Mutating a minibinder against an archaeal sulfur carrier protein

The target was the molybdopterin synthase sulfur carrier subunit from a Hadesarchaea archaeon.

Target sequence: MNLFRSLSQNTVMPRVRVKPGLLLTEKIGEVEIEGNTVGEILGEFERRFSRELEELELLEKGKLPPSFILLLNGRNVKLLEGERTRVKEGDLLMILPPAAGG

Starting binder sequence: DLAELRALAARPDEESFERGKRLAFRIGDRRVAEWRAQGGSPEEERLYRKSAWVKYLRILVSEMSKQEKDPDYGSRLLVRLMDAMEAAQ

The two are predicted to dock like this:
């Protein structure tokens, strides 16, 4: 049993559909990103699309600010474990810009 | 019209959401017309319209989310907002 679990973990990293929303769709379409947590998925998104995000003036020191809304399968990750929330194969992560300053 | 949008958002029922959604799009379209009349660029109109729609839809969702105690309610409204934006495009 433990060996089987170990082999599964070594060969499978969840693939998460990352759907940028609202004004982000002007530069960035839906993509698949591999990772084990919301934070890992978000970090890879930030790295992969750093040019587009800088052009839109959305990054603070290379990161999307905490005011961005992250919905994992329709649930705000702040109601879960935040960036430490574990993801599963086929999950949907929506990345939404904040309301204007609010 | 913004006052009307907020009045609809005070009632977190399906009819109020659908009416609020339509009103938000209408307010956004009016803002685009005003912006164009003030010299706004035709080349930027599509993005300006999308931004205006987002602004007023976010107001509706934010205010309506305050009316319910369910912490997931606001998230469900945000998903519906994204669906509305996709359908409008």
């Amino acid at each position: 049993m433990n060996l089987f679990r170990s082999l599964s973990q070594n060969t499978v990293m969840p693939r998460v559909r990352v759907k940028p929303g609202l004004l982000l769709t002007e530069k960035i379409g839906e993509v698949e990103i591999e990772g084990n947590t919301v934070g890992e998925i978000l970090g890879e998104f930030e790295r992969r699309f750093s040019r587009e995000l800088e052009e839109l003036e959305l990054l603070e020191k290379g990161k999307l600010p905490p005011s961005f809304i992250l919905l994992l399968n329709g649930r705000n990750v702040k109601l879960l474990e935040g960036e430490r929330t574990r993801v599963k194969e086929g999950d949907l992560l929506m990345i939404l810009p904040p309301a204007a300053g609010g | 019209d913004l006052a009307e949008l907020r009045a609809l958002a005070a009632r977190p029922d399906e009819e109020s959401f659908e009416r609020g959604k339509r009103l938000a799009f209408r307010i956004g379209d009016r803002r685009v017309a005003e912006w164009r009349a003030q010299g706004g660029s035709p080349e930027e109109e599509r993005l300006y319209r999308k931004s205006a729609w987002v602004k007023y839809l976010r107001i509706l969702v934010s205010e309506m989310s305050k009316q319910e105690k369910d912490p997931d309610y606001g998230s469900r409204l945000l998903v519906r907002l994204m669906d509305a934006m996709e359908a409008a495009q």

All structures and binding outcomes described here were computed, not measured.

The first design carried L78W, on the binder's fourth helix, where leucine packed against target I69 and L96. The prediction was a large regression from the starting design, which remained the incumbent. No reliable bound arrangement emerged, suggesting that tryptophan was too bulky for this hydrophobic patch.

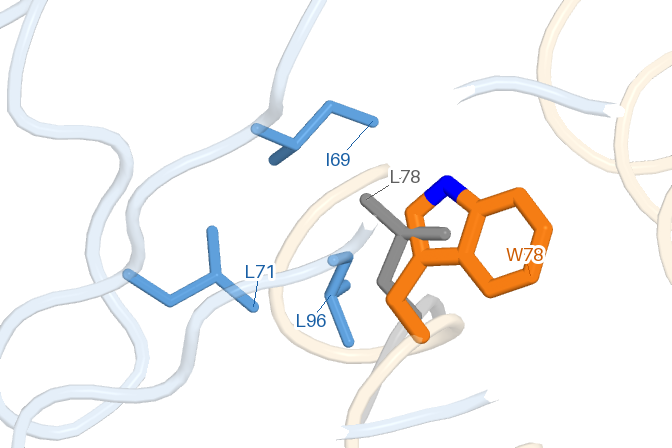
L78W beside target I69, L71 and L96, with the old side chain gray, the new one orange and target residues blue, as in all the close-ups. In every panel, a dashed line is a polar contact in that particular model; the text counts only contacts that most of the models share.

E86D shortened a helix 4 glutamate that formed a salt bridge with target K19. The variant was predicted to bind about equally well and was not kept. Aspartate made the same bridge, so the shorter acid apparently had enough reach.

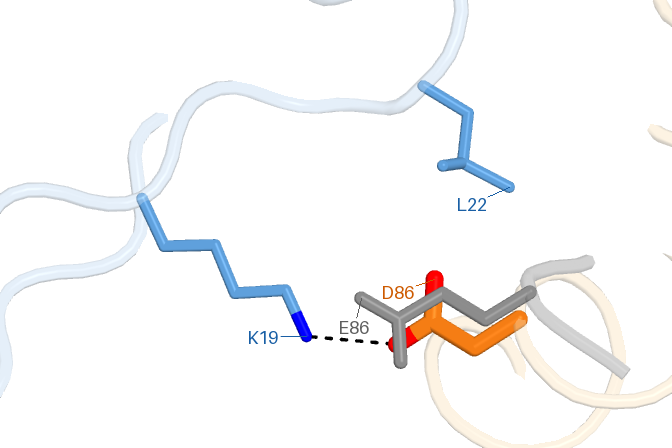
E86D with target K19 and L22.

R58F replaced a helix 3 arginine that hydrogen-bonded to the backbone of target P97 and rested against A99. The predicted binding outlook improved, and this design became the incumbent. Phenylalanine gave up the hydrogen bond but touched target L22 and I69 as well as A99. Covering these nonpolar side chains was probably worth more than the polar contact.

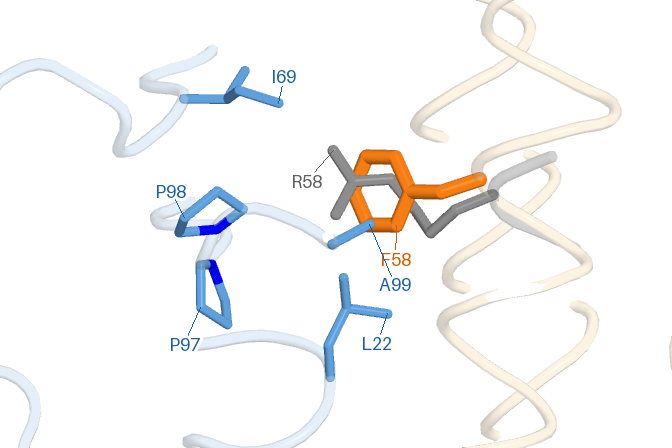
R58F with target L22, I69, P97, P98 and A99.

L78W was next tested on the R58F background, where the leucine contacted target I69, L71 and L96. It was strongly unfavorable for predicted binding and was discarded. Again the complex could not be modelled with confidence, consistent with a site too tight for an indole ring.

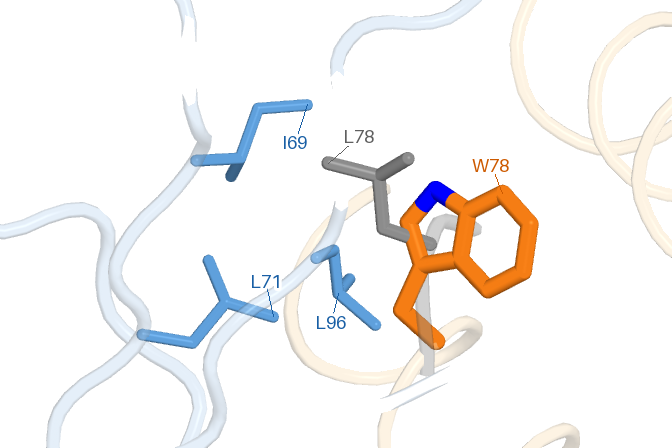
L78W with target I69, L71 and L96.

V79I enlarged a helix 4 valine lying against target M94. The model showed essentially no change from the incumbent, which stayed in place. Isoleucine reached target L71 in addition to M94, but the extra contact brought no evident benefit.

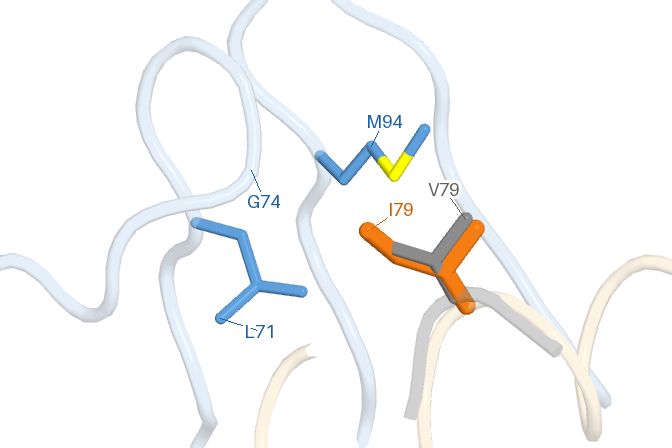
V79I with target L71, G74 and M94.

V54L altered a helix 3 valine that packed against target L22. The variant was expected to bind far worse and was dropped. It had no dependable docked structure. Both residues are hydrophobic, so the likely problem was fitting a longer side chain into the space beside target L22.

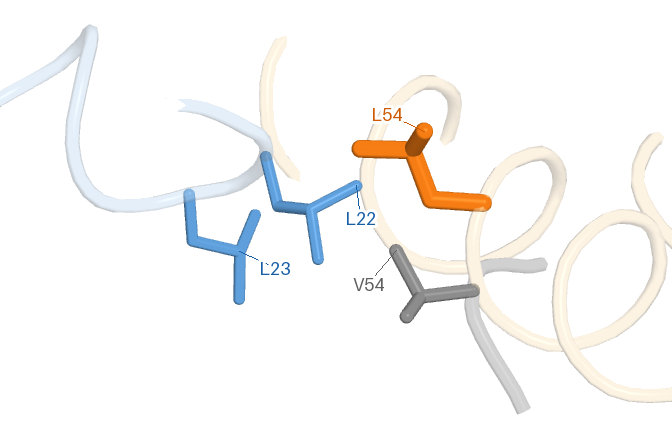
V54L with target L22 and L23.

K55S removed a helix 3 lysine that only grazed target G102. The predicted outlook was strongly negative, and the lysine was retained. The variant could not be placed confidently on the target. So slight a contact does not explain the loss, though the lysine may have mattered through its charge or by supporting the helix.

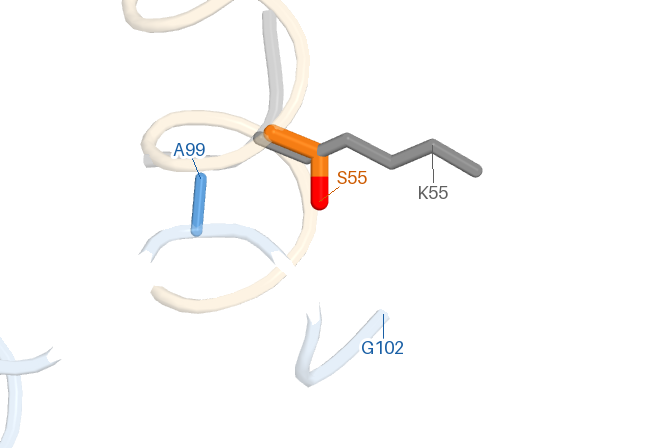
K55S, overlaid on the earlier design's pose, with target A99 and G102.

M82R changed a helix 4 methionine that lay against target K19, M94 and L96. The mutation was computed to be highly unfavorable and was rejected. No credible complex resulted. Arginine would probably have pushed a long, positively charged side chain into largely nonpolar surroundings, close to the like charge of target K19.

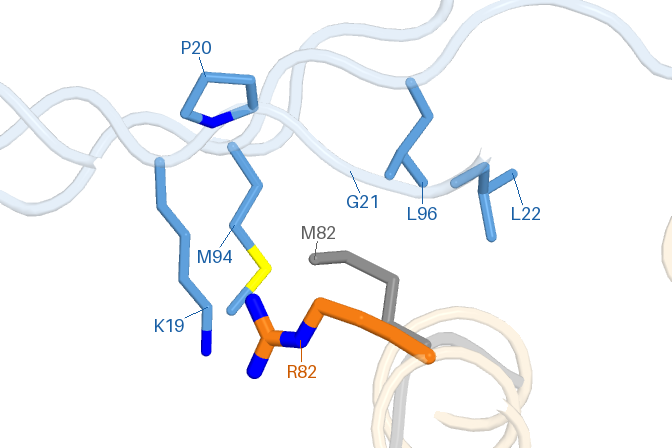
M82R, overlaid on the earlier design's pose, with target K19, P20, G21, L22, M94 and L96.

E86K reversed the charge of the glutamate paired with target K19. The prediction fell far below the incumbent, and the mutation was set aside. The model found no convincing way to dock it, plausibly because an attraction had become a repulsion between two lysines.

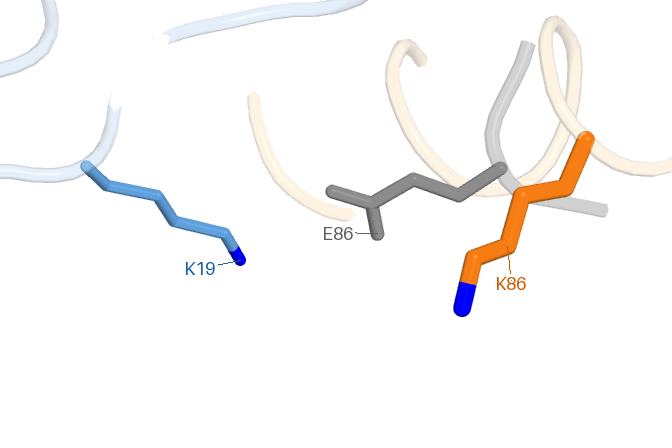
E86K with target K19.

M85F replaced a helix 4 methionine in contact with target L22. The variant was predicted to bind better, making R58F+M85F the incumbent. Phenylalanine touched the same leucine, perhaps offering it a broader, more rigid surface. Elsewhere, binder S75 gained packing against target R75, while binder K50 lost its hydrogen bonds to target T25 and the L22 backbone, and binder L78 left target L96. Those contacts were apparently dispensable here.

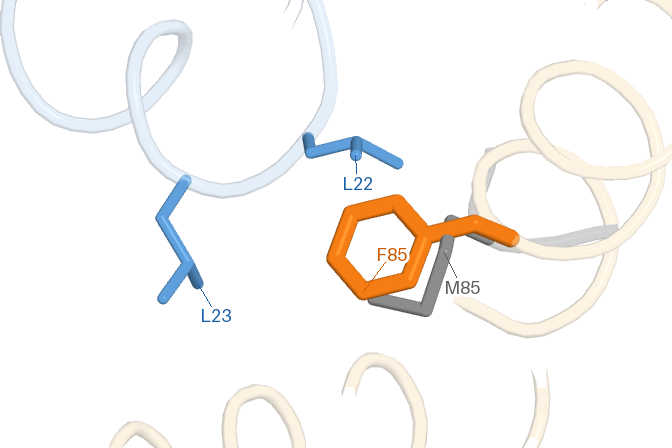
M85F with target L22 and L23.

S75T added a methyl group to a helix 4 serine that lay against target R75 and hydrogen-bonded to the backbone of N76. The computed outlook was much poorer, so serine stayed. Threonine still touched target R75 but lacked the hydrogen bond, and binder L78 and V79 lost contact with target L71 and M94, respectively. The branch probably kept the helix from seating closely.

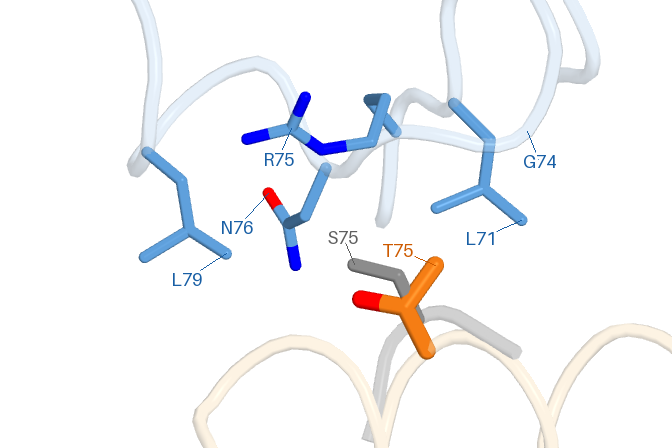
S75T with target L71, G74, R75, N76 and L79.

F58M exchanged the ring that contacted target L22, I69 and A99 for a flexible chain. It was unfavorable for predicted binding and was not adopted. Of those partners, methionine kept only A99. Binder V54 picked up target L23, but binder V79 lost target M94. Hydrophobicity alone seemed insufficient to replace the ring.

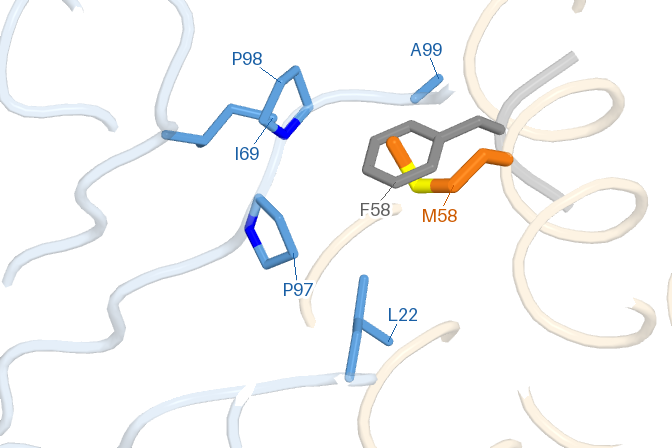
F58M with target L22, I69, P97, P98 and A99.

D72N neutralized a helix 4 aspartate that formed a salt bridge with target R75. The result was a predicted step down from the incumbent, which was retained. Asparagine still hydrogen-bonded to the arginine, and binder K55 lost its contact with target G102. Since the two side chains are similar in size, the missing charge was the likely cause.

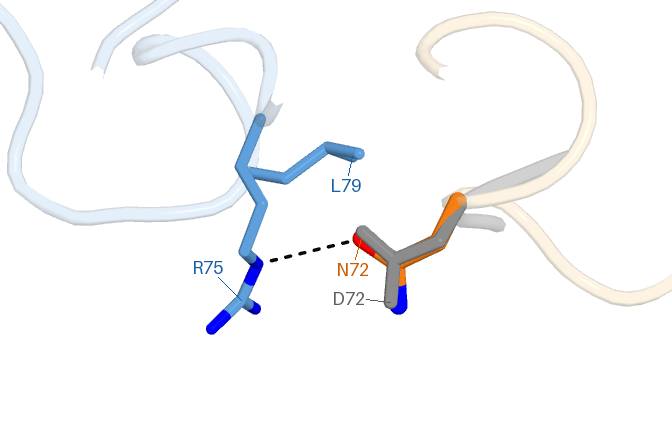
D72N with target R75 and L79.

M82N put a short amide in place of the methionine, which at this stage touched target K19, G21, M94 and L96. The variant was expected to bind better, and R58F+M82N+M85F became the incumbent. Asparagine hydrogen-bonded to the backbone of target L22 while packing against L22, M94 and L96. Binder F58 gained target P98, although binder K55 and V79 lost target G102 and M94, respectively. Unlike arginine, a compact neutral group could apparently satisfy the backbone without crowding the site or adding charge.

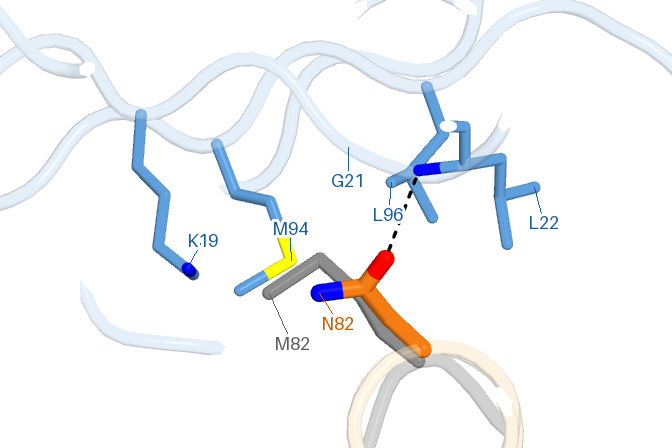
M82N with target K19, G21, L22, M94 and L96.

F58I placed a branched side chain where the ring now spanned target L22, I69, P98 and A99. The predicted outlook worsened sharply, and phenylalanine was kept. Isoleucine reached only A99. Binder V54 gained target L23, but binder K50, S75 and L78 lost packing against target L23, R75 and L71, respectively. As with methionine, a nonaromatic residue seemed unable to bridge the patch.

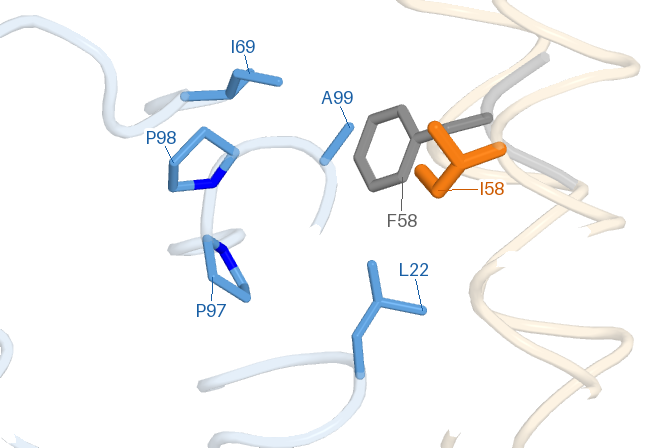
F58I with target L22, I69, P97, P98 and A99.

L81S made a small polar residue of a helix 4 leucine that packed against target L22. It was strongly unfavorable in the prediction and was discarded. Serine made no consistent contact with the target. Binder K50 shifted its packing from target L23 to E26, and binder S75 lost both target R75 and its hydrogen bond to N76. Uncovering target L22 may have loosened the wider interface.

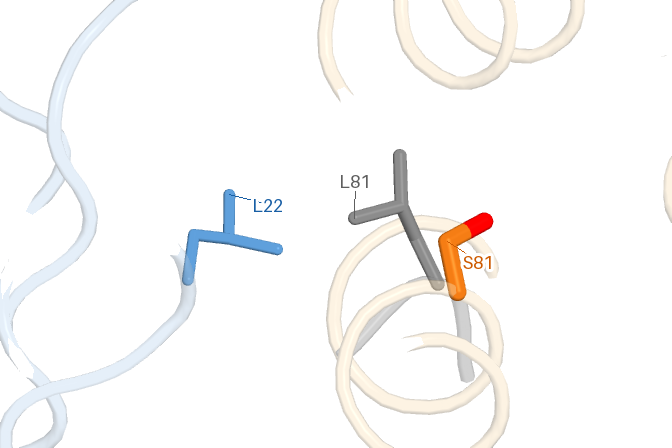
L81S with target L22.

N82I replaced the asparagine that hydrogen-bonded to the target L22 backbone and touched L22, M94 and L96. The model indicated a large regression, leaving the incumbent unchanged. Isoleucine kept M94 and L96 but lost L22, while binder K50 and F58 lost target L23 and P98, respectively. Its inability to make the hydrogen bond was a likely cause, perhaps compounded by its branched shape.

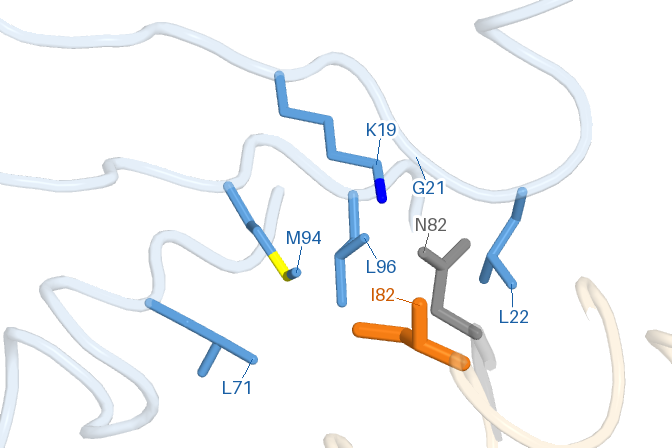
N82I with target K19, G21, L22, L71, M94 and L96.

L81F introduced an aromatic ring at the leucine resting on target L22. The variant was predicted to bind far worse and was rejected. Phenylalanine still touched that residue, but binder S75 and L78 lost packing against target R75 and L71, respectively. Together with the serine result, this suggested a need for a nonpolar side chain of about leucine's size.

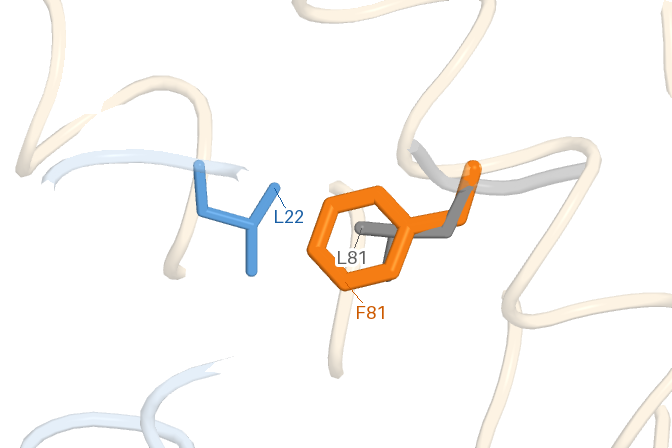
L81F with target L22.

E86D was tested on the triple mutant, whose glutamate still formed a salt bridge with target K19. The computed outlook was neutral, and the incumbent stood. Aspartate now only brushed the lysine, while binder Q89 gained a hydrogen bond to target T25. Either the new bond compensated, or a nearby negative charge was enough without a close bridge.

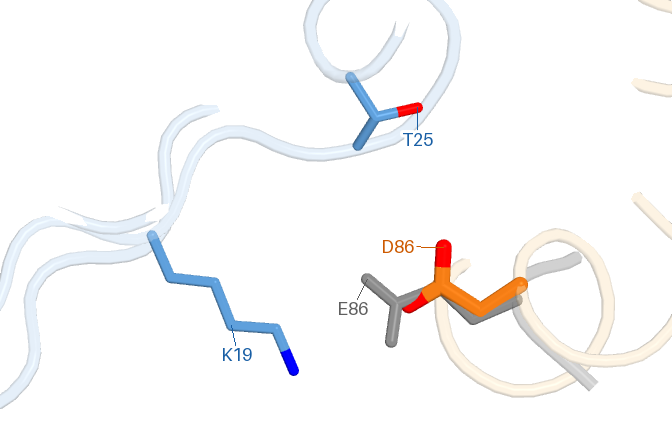
E86D with target K19 and T25.

The best design overall was R58F+M82N+M85F. It had a confidently modelled interface and was predicted to bind far better than the starting design.

Final binder sequence: DLAELRALAARPDEESFERGKRLAFRIGDRRVAEWRAQGGSPEEERLYRKSAWVKYLFILVSEMSKQEKDPDYGSRLLVRLNDAFEAAQ

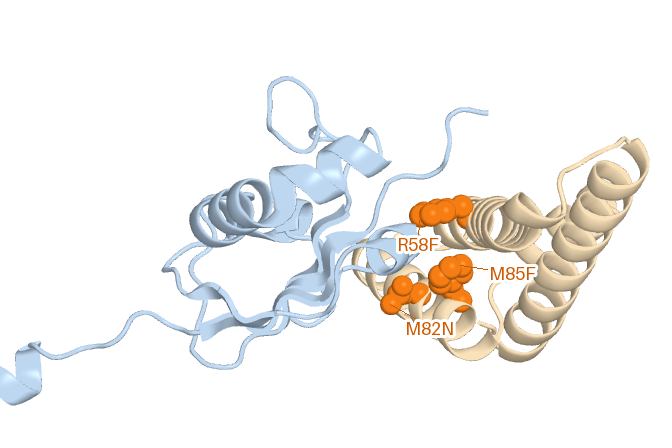
The final complex, with the target pale blue, the binder pale orange and the side chains that differ from the start shown as orange spheres.

For this target, the predictions favored a closely fitted core from binder helices 3 and 4, centered on target L22. They favored phenylalanine at binder position 58, spanning target L22, I69, P98 and A99, and another at 85. Valine at 54 and leucine at 81 completed the packing around target L22, while leucine at 78 covered target I69 and L71. Position 79 accepted either valine or isoleucine.

The preferred polar residues were asparagine at binder position 82 and serine at 75, hydrogen-bonding to the backbone of target L22 and N76, respectively. The predictions also favored aspartate at 72 opposite target R75, either acid at 86 near target K19, and, for unclear reasons, lysine over serine at 55. Binder R46 and K50 formed salt bridges with target E26, but their importance was not tested.

The changes to avoid, according to the predictions, were added bulk at binder positions 54, 75, 78 and 81, a small polar residue at 81, loss of the ring at 58 or the charge at 72, isoleucine in place of asparagine at 82, and positive charge at 82 or 86.